The target is a DUF4377 domain-containing protein from Marivirga, and the sequence used here may be just one domain of it. The binding site lies across several beta strands and their adjoining loops.

Target sequence: MKYYLIILLFTSIFVSCNENPDEELDSEIIKVELSGTEKYSFTLRKAIPVEGGFEIREQAKNFQISNVQFGKFTYQAKEGFKGDEIIEIVEVGSIGDDNFTDYYKWVFKIKVK

The starting design is a helical minibinder of 63 residues: PSKSEEFMRRILKQNPKESKEIIKKLEKLSPEEKEKYYKLFRKLFIMYGSAYAAILIFKKIIQ

All structures and binding changes described here are computed predictions, not lab measurements.

In the starting model, the binder's first helix lays K3 against target D98, F7 against target F100 and I11 against target E55. Its R10 forms a salt bridge with that same glutamate, and its Q14 hydrogen-bonds to the target backbone. From the third helix, R42, F45 and I46 gather around target F100. The binder then turns into its fourth helix, with G49, S50 and A51 hydrogen-bonding to the target's strands. Each step mutates the baseline, meaning the best design so far.

Step 1 is G49Q, in the loop after the third helix. Compared with the baseline, this binder shows a gain in predicted affinity. Glutamine keeps glycine's backbone hydrogen bond with target F54 and adds no steady contact, while binder S50 stops resting against target V68. The contacts don't explain the gain, but G49Q joins the baseline.

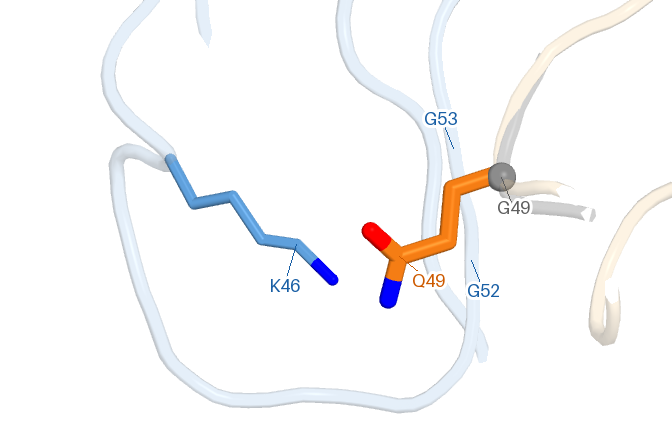
G49Q near target K46, G52 and G53, with the old side chain in gray, the new one in orange and target residues in blue. These views use one predicted model apiece and draw its polar contacts as dashes; some don't hold up in repeat predictions, and the text doesn't count them.

If you make I46V and A51P, as in step 2, predicted binding goes down sharply. Binder I46 had touched target E51 and F100, and binder A51 had shared a backbone hydrogen bond with target F54. Now the model cannot place the binder reliably. Proline has no backbone NH to donate and valine has less reach than isoleucine, so either could be responsible.

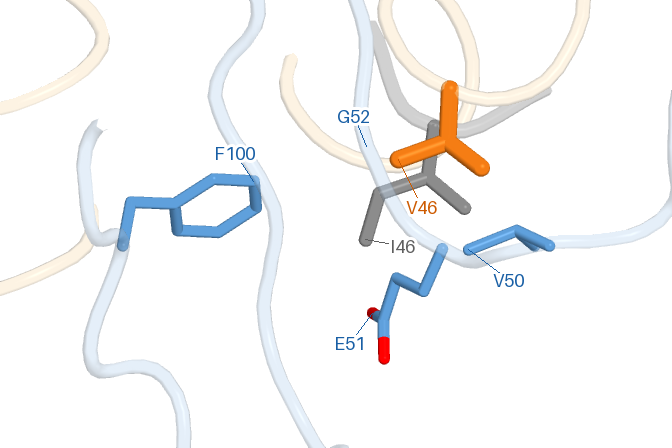
I46V beside target V50, E51, G52 and F100.

Given I11T and L56F in step 3, the binder's predicted affinity drops steeply. In the baseline, I11 leans on target E55, while L56, in the fourth helix, only grazes target Q69. The mutant has no dependable placement. Threonine may offer too little nonpolar surface, or phenylalanine may crowd its neighbors.

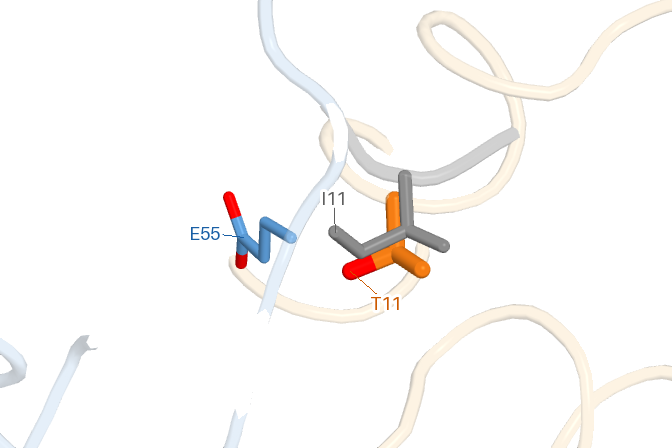
I11T next to target E55.

Under step 4's K3R and F45Y, the interface is expected to become much weaker. Arginine preserves the positive charge beside target D98. Tyrosine adds a hydroxyl to a ring nestled among target G52, G53, F54, V92 and F100, where a polar group may be hard to accommodate. With both mutations present and the binding geometry uncertain, that is only a suspicion.

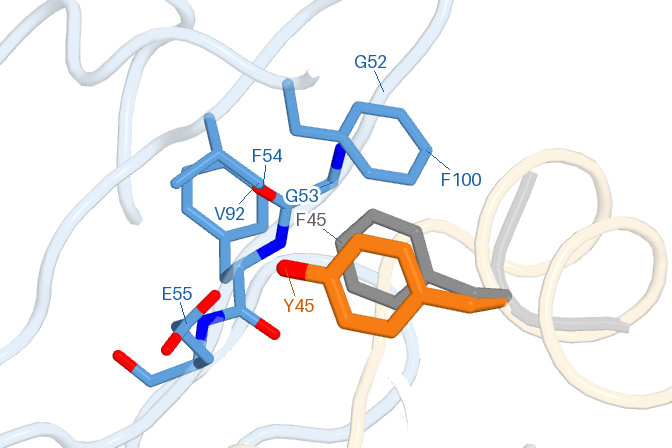
F45Y laid onto the earlier design's pose, among target G52, G53, F54, E55, V92 and F100.

With F45E and I46Q in place in step 5, predicted binding is far weaker than for the baseline. Both original side chains cover target F100, and without them no convincing complex emerges. Glutamate and glutamine are costly to pull out of water, which probably makes them poor partners for this largely nonpolar patch.

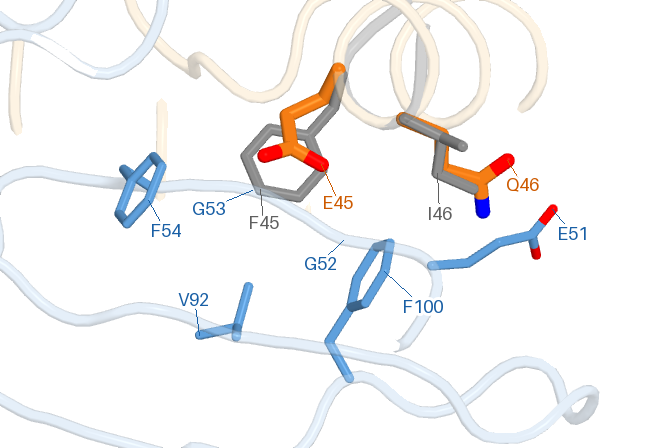
F45E and I46Q laid onto the earlier pose, with target E51, G52, G53, F54, V92 and F100.

Step 6 pairs I46L with Y52N, and against the baseline this binder shows a large loss of predicted affinity. Leucine still touches target E51 and F100 and adds G52. Asparagine gives up tyrosine's contacts with target N67 and Q69, hydrogen-bonding to the backbone of target I56 instead. Binder R42 gains salt bridges to target E51 and D98, but binder I11 loses target E55 and binder F45 loses target F54. The binder seems to shift, and the new polar contacts apparently don't repay the lost packing.

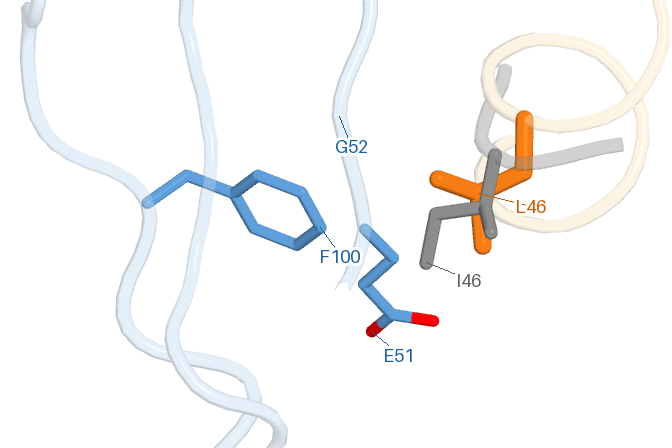
I46L beside target E51, G52 and F100.

Make F45Y and S50M together, as in step 7, and computed binding goes down a long way. Binder S50 had hydrogen-bonded to the backbone of target V68, something methionine's side chain cannot do. The model finds no trustworthy arrangement, so we cannot separate that loss from the extra hydroxyl at position 45.

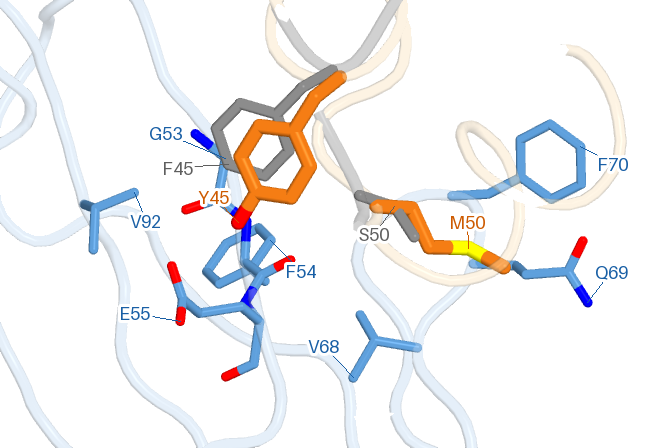
F45Y and S50M laid onto the earlier pose, with target residues including G53, F54, V68 and V92.

Given K3Y and N15Q in step 8, predicted binding rises. Where lysine rested against target D98, tyrosine lies against target N99 and F100 and hydrogen-bonds to the latter's backbone. Binder N15, in the loop after the first helix, had no steady partner, but the longer glutamine reaches the backbone of target S66. Neighboring binder Q14 also settles against target I56. The pair may secure both ends of the helix, though neither can take the credit alone. Both join G49Q in the baseline.

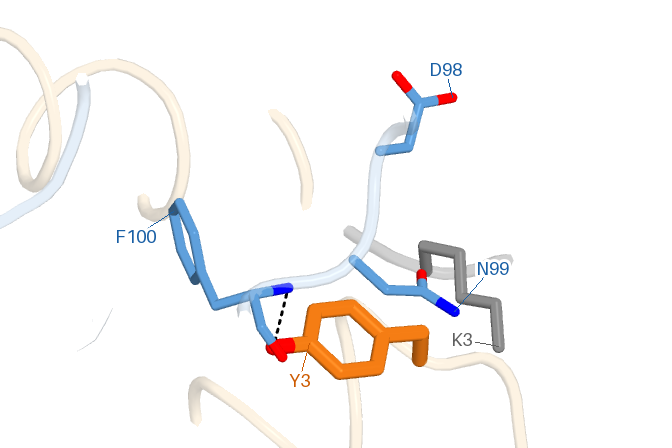
K3Y alongside target D98, N99 and F100.

Under R10Q and A51D in step 9, the modelled interface becomes much weaker, and the binder's position is left unresolved. Glutamine cannot replace arginine's salt bridge to target E55, and aspartate puts a negative charge where alanine touched that same glutamate. Lost attraction and added repulsion are both plausible causes.

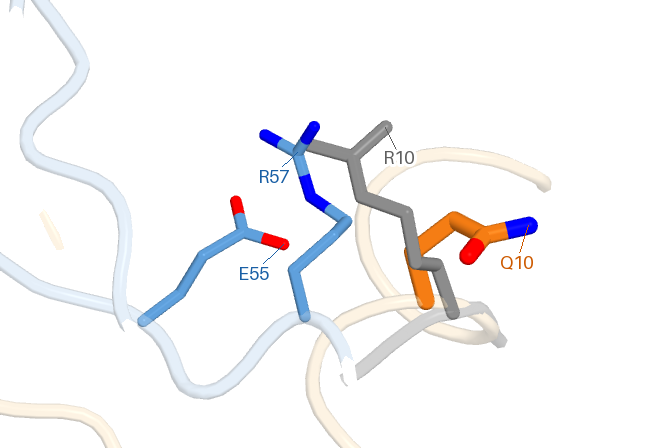
R10Q laid onto the earlier pose, near target E55 and R57.

With step 10's Q14E and Q49R in place, binding is predicted to be far weaker than for the baseline. Binder Q14 had hydrogen-bonded to the backbone of target R57 and Q59, and glutamate has a similar shape but no side-chain donor. Arginine, meanwhile, brings a charge to the loop that pairs with target F54. There is no reliable structure to say which matters more.

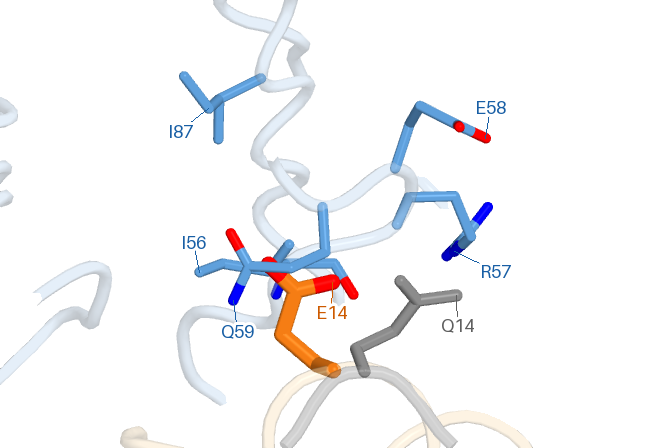
Q14E laid onto the earlier pose, near target I56, R57, E58 and Q59.

Step 11 combines Q49G with A51G, and relative to the baseline the binder gains predicted affinity. Both positions keep their backbone hydrogen bonds with target F54, although alanine's contact with target E55 disappears. Binder F45 trades target G52 for E55, and binder S50 rests against target V68 again. Glycines may let this turn fit the strand more comfortably. Since glutamine was favored at position 49 earlier, A51G is the tempting explanation, but it is not tested alone. Both mutations are kept, undoing step 1.

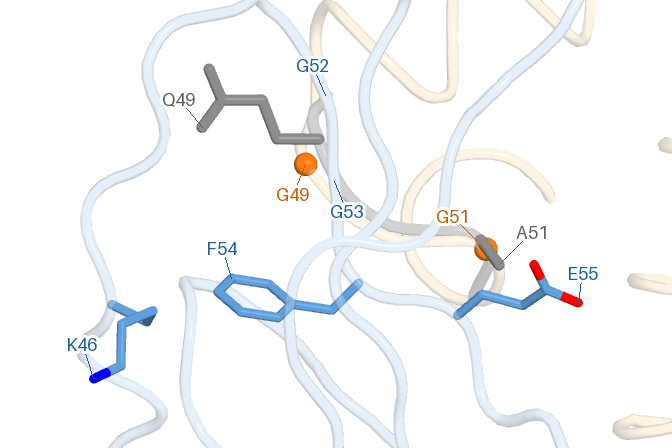
Q49G and A51G beside target K46, G52, G53, F54 and E55.

If you make Y3K and F45Y in step 12, predicted binding goes down heavily. Lysine retains only target D98, losing N99 and F100. The new tyrosine hydrogen-bonds to the backbone of target G53 and still touches F100, but leaves target F54, E55 and V92. Binder Q14 and G51 also lose hydrogen bonds to the target backbone. Every pairing with F45Y has now fared badly, which suggests, without isolating it, that the hydroxyl disturbs the fit.

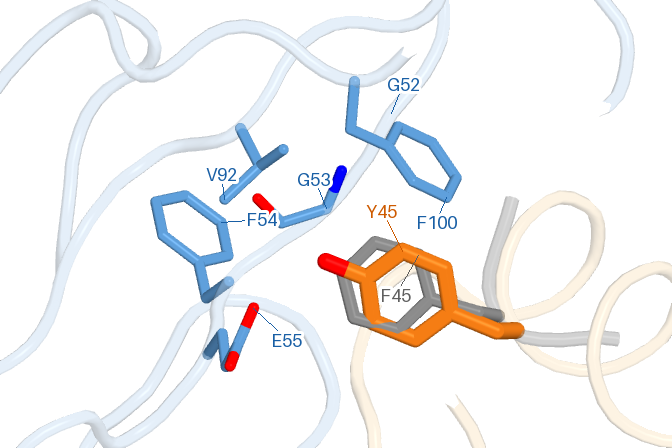
F45Y among target G52, G53, F54, E55, V92 and F100.

Given K17R in step 13, computed binding stays about level. The lysine, in the second helix, had no lasting contact, whereas arginine touches target F63 and hydrogen-bonds to the backbone of target Q64. Perhaps such contacts at the rim only just repay the cost of pinning down a flexible side chain. The baseline keeps K17.

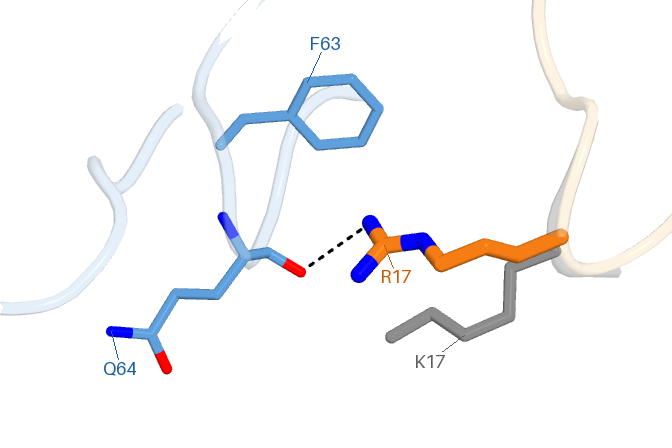
K17R near target F63 and Q64.

Under Q14S and F45L in step 14, the interface is predicted to weaken greatly, and the model settles on no clear binding mode. Serine is probably too short to reach the backbone of target R57 and Q59 as glutamine did. Leucine stays hydrophobic but lacks the broad, flat ring that met target F54, V92 and F100. Either loss could matter.

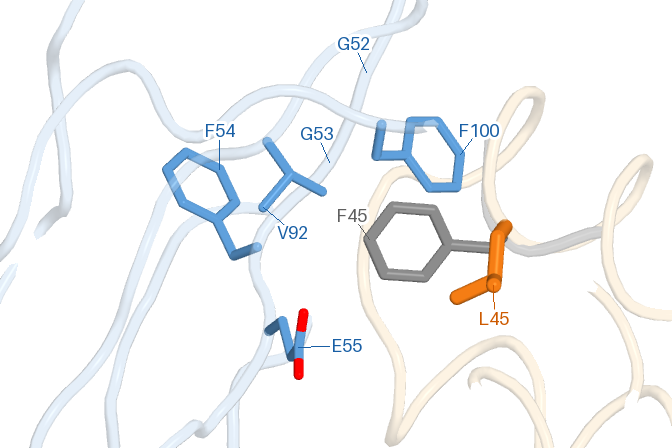
F45L laid onto the earlier pose, among target G52, G53, F54, E55, V92 and F100.

With G49Y in place in step 15, predicted binding is weaker than for the baseline. Tyrosine preserves the backbone hydrogen bond with target F54, spreads over target K46, G52, G53 and F54, and hydrogen-bonds to target E91. Next door, however, binder S50 loses its packing against target V68. The ring may nudge the turn out of its preferred seat, so extra contacts need not mean a better design.

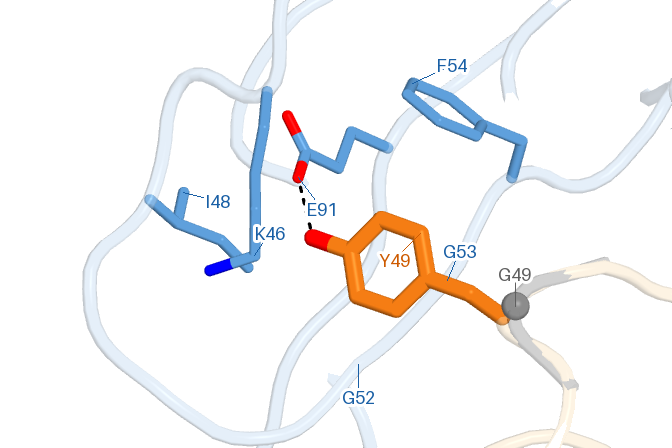
G49Y with target K46, I48, G52, G53, F54 and E91.

The binder carrying R10K and G49W, step 16, shows a large loss of predicted affinity next to the baseline, and it cannot be positioned with any certainty. Lysine keeps the charge that paired with target E55 but lacks arginine's forked hydrogen-bonding group. Tryptophan puts an even larger ring than tyrosine in the turn beside target F54. That echoes step 15, though R10K may contribute too.

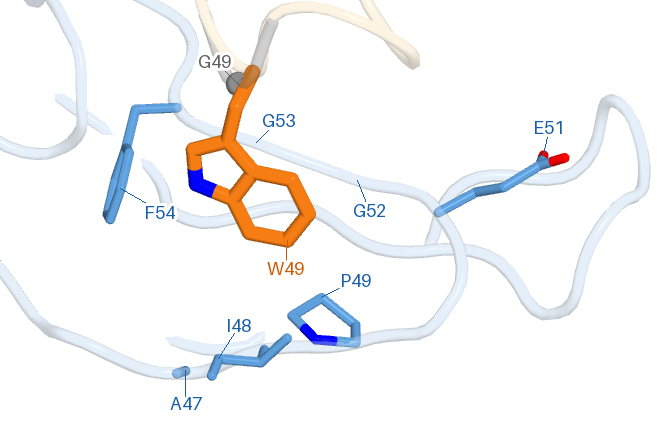
G49W near target A47, I48, P49, E51, G52, G53 and F54.

Make F45A alone, as in step 17, and expected binding goes down drastically, leaving no well-defined complex. A methyl group cannot span the surface that phenylalanine covered across target G53, F54, E55, V92 and F100. As a lone mutation, this is direct evidence that the modelled interface depends on that side chain.

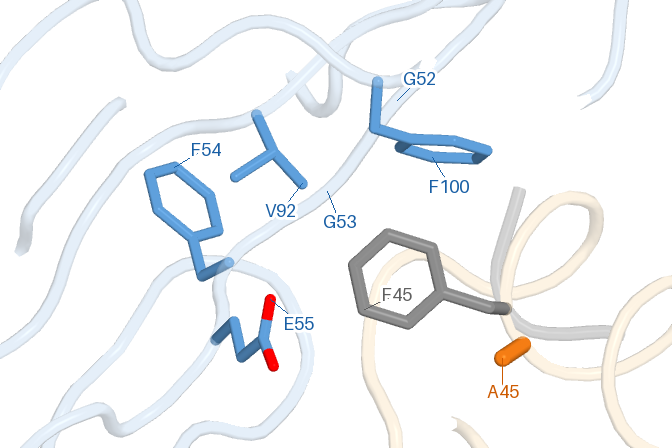
F45A among target G52, G53, F54, E55, V92 and F100.

Given Y3E and Q14H in step 18, predicted binding drops. Glutamate only brushes target D98 and N99 and loses tyrosine's hold on F100, possibly because the acidic loop repels it. Histidine stays against target I56 and Q59, but its side chain hydrogen-bonds to the backbone of target I56 instead of R57 and Q59. Either change could account for the decline, and neither is kept.

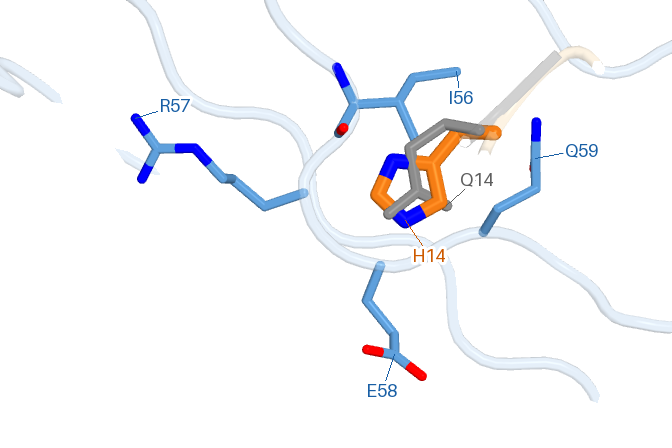
Q14H beside target I56, R57, E58 and Q59.

The best design overall is the one from step 11. It differs from the start by K3Y, N15Q and A51G, and is predicted to bind far better, with a confidently modelled interface.

Final sequence: PSYSEEFMRRILKQQPKESKEIIKKLEKLSPEEKEKYYKLFRKLFIMYGSGYAAILIFKKIIQ

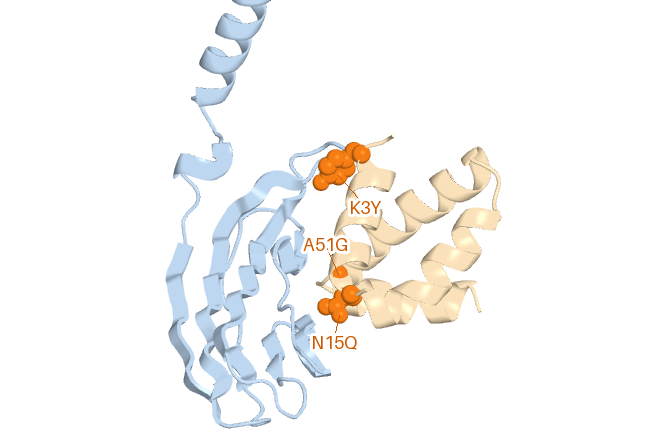
The whole final complex, with the target in pale blue, the binder in pale orange and side chains that differ from the start as orange spheres.

What the predictions favor against this target is a hydrophobic center surrounded by hydrogen bonds to the target's backbone. The center is binder F45, a phenylalanine set against target G53, F54, V92 and F100, with binder F7, R42 and I46 also closing around F100. Beside it, a compact G49, S50, G51 turn in the binder pairs with the backbone of target F54 and V68, and binder Y52 covers target N67 and Q69. Along and just after the first helix, the favored set is a tyrosine at 3 for the loop leading into target F100, arginine at 10 and isoleucine at 11 for target E55, and glutamines at 14 and 15 to reach the target backbone. Most of these preferences come from paired mutations, so they are less certain than the case for F45.

The predictions argue against shrinking binder F45 or making it polar, and against large aromatic rings at binder position 49, although glutamine is acceptable there. More tentatively, they disfavor proline at binder position 51 and acidic side chains at 3, 14 or 51, on a site already rich in negative charge. New contacts tend not to pay off in these models when they displace the central packing or the backbone pairing.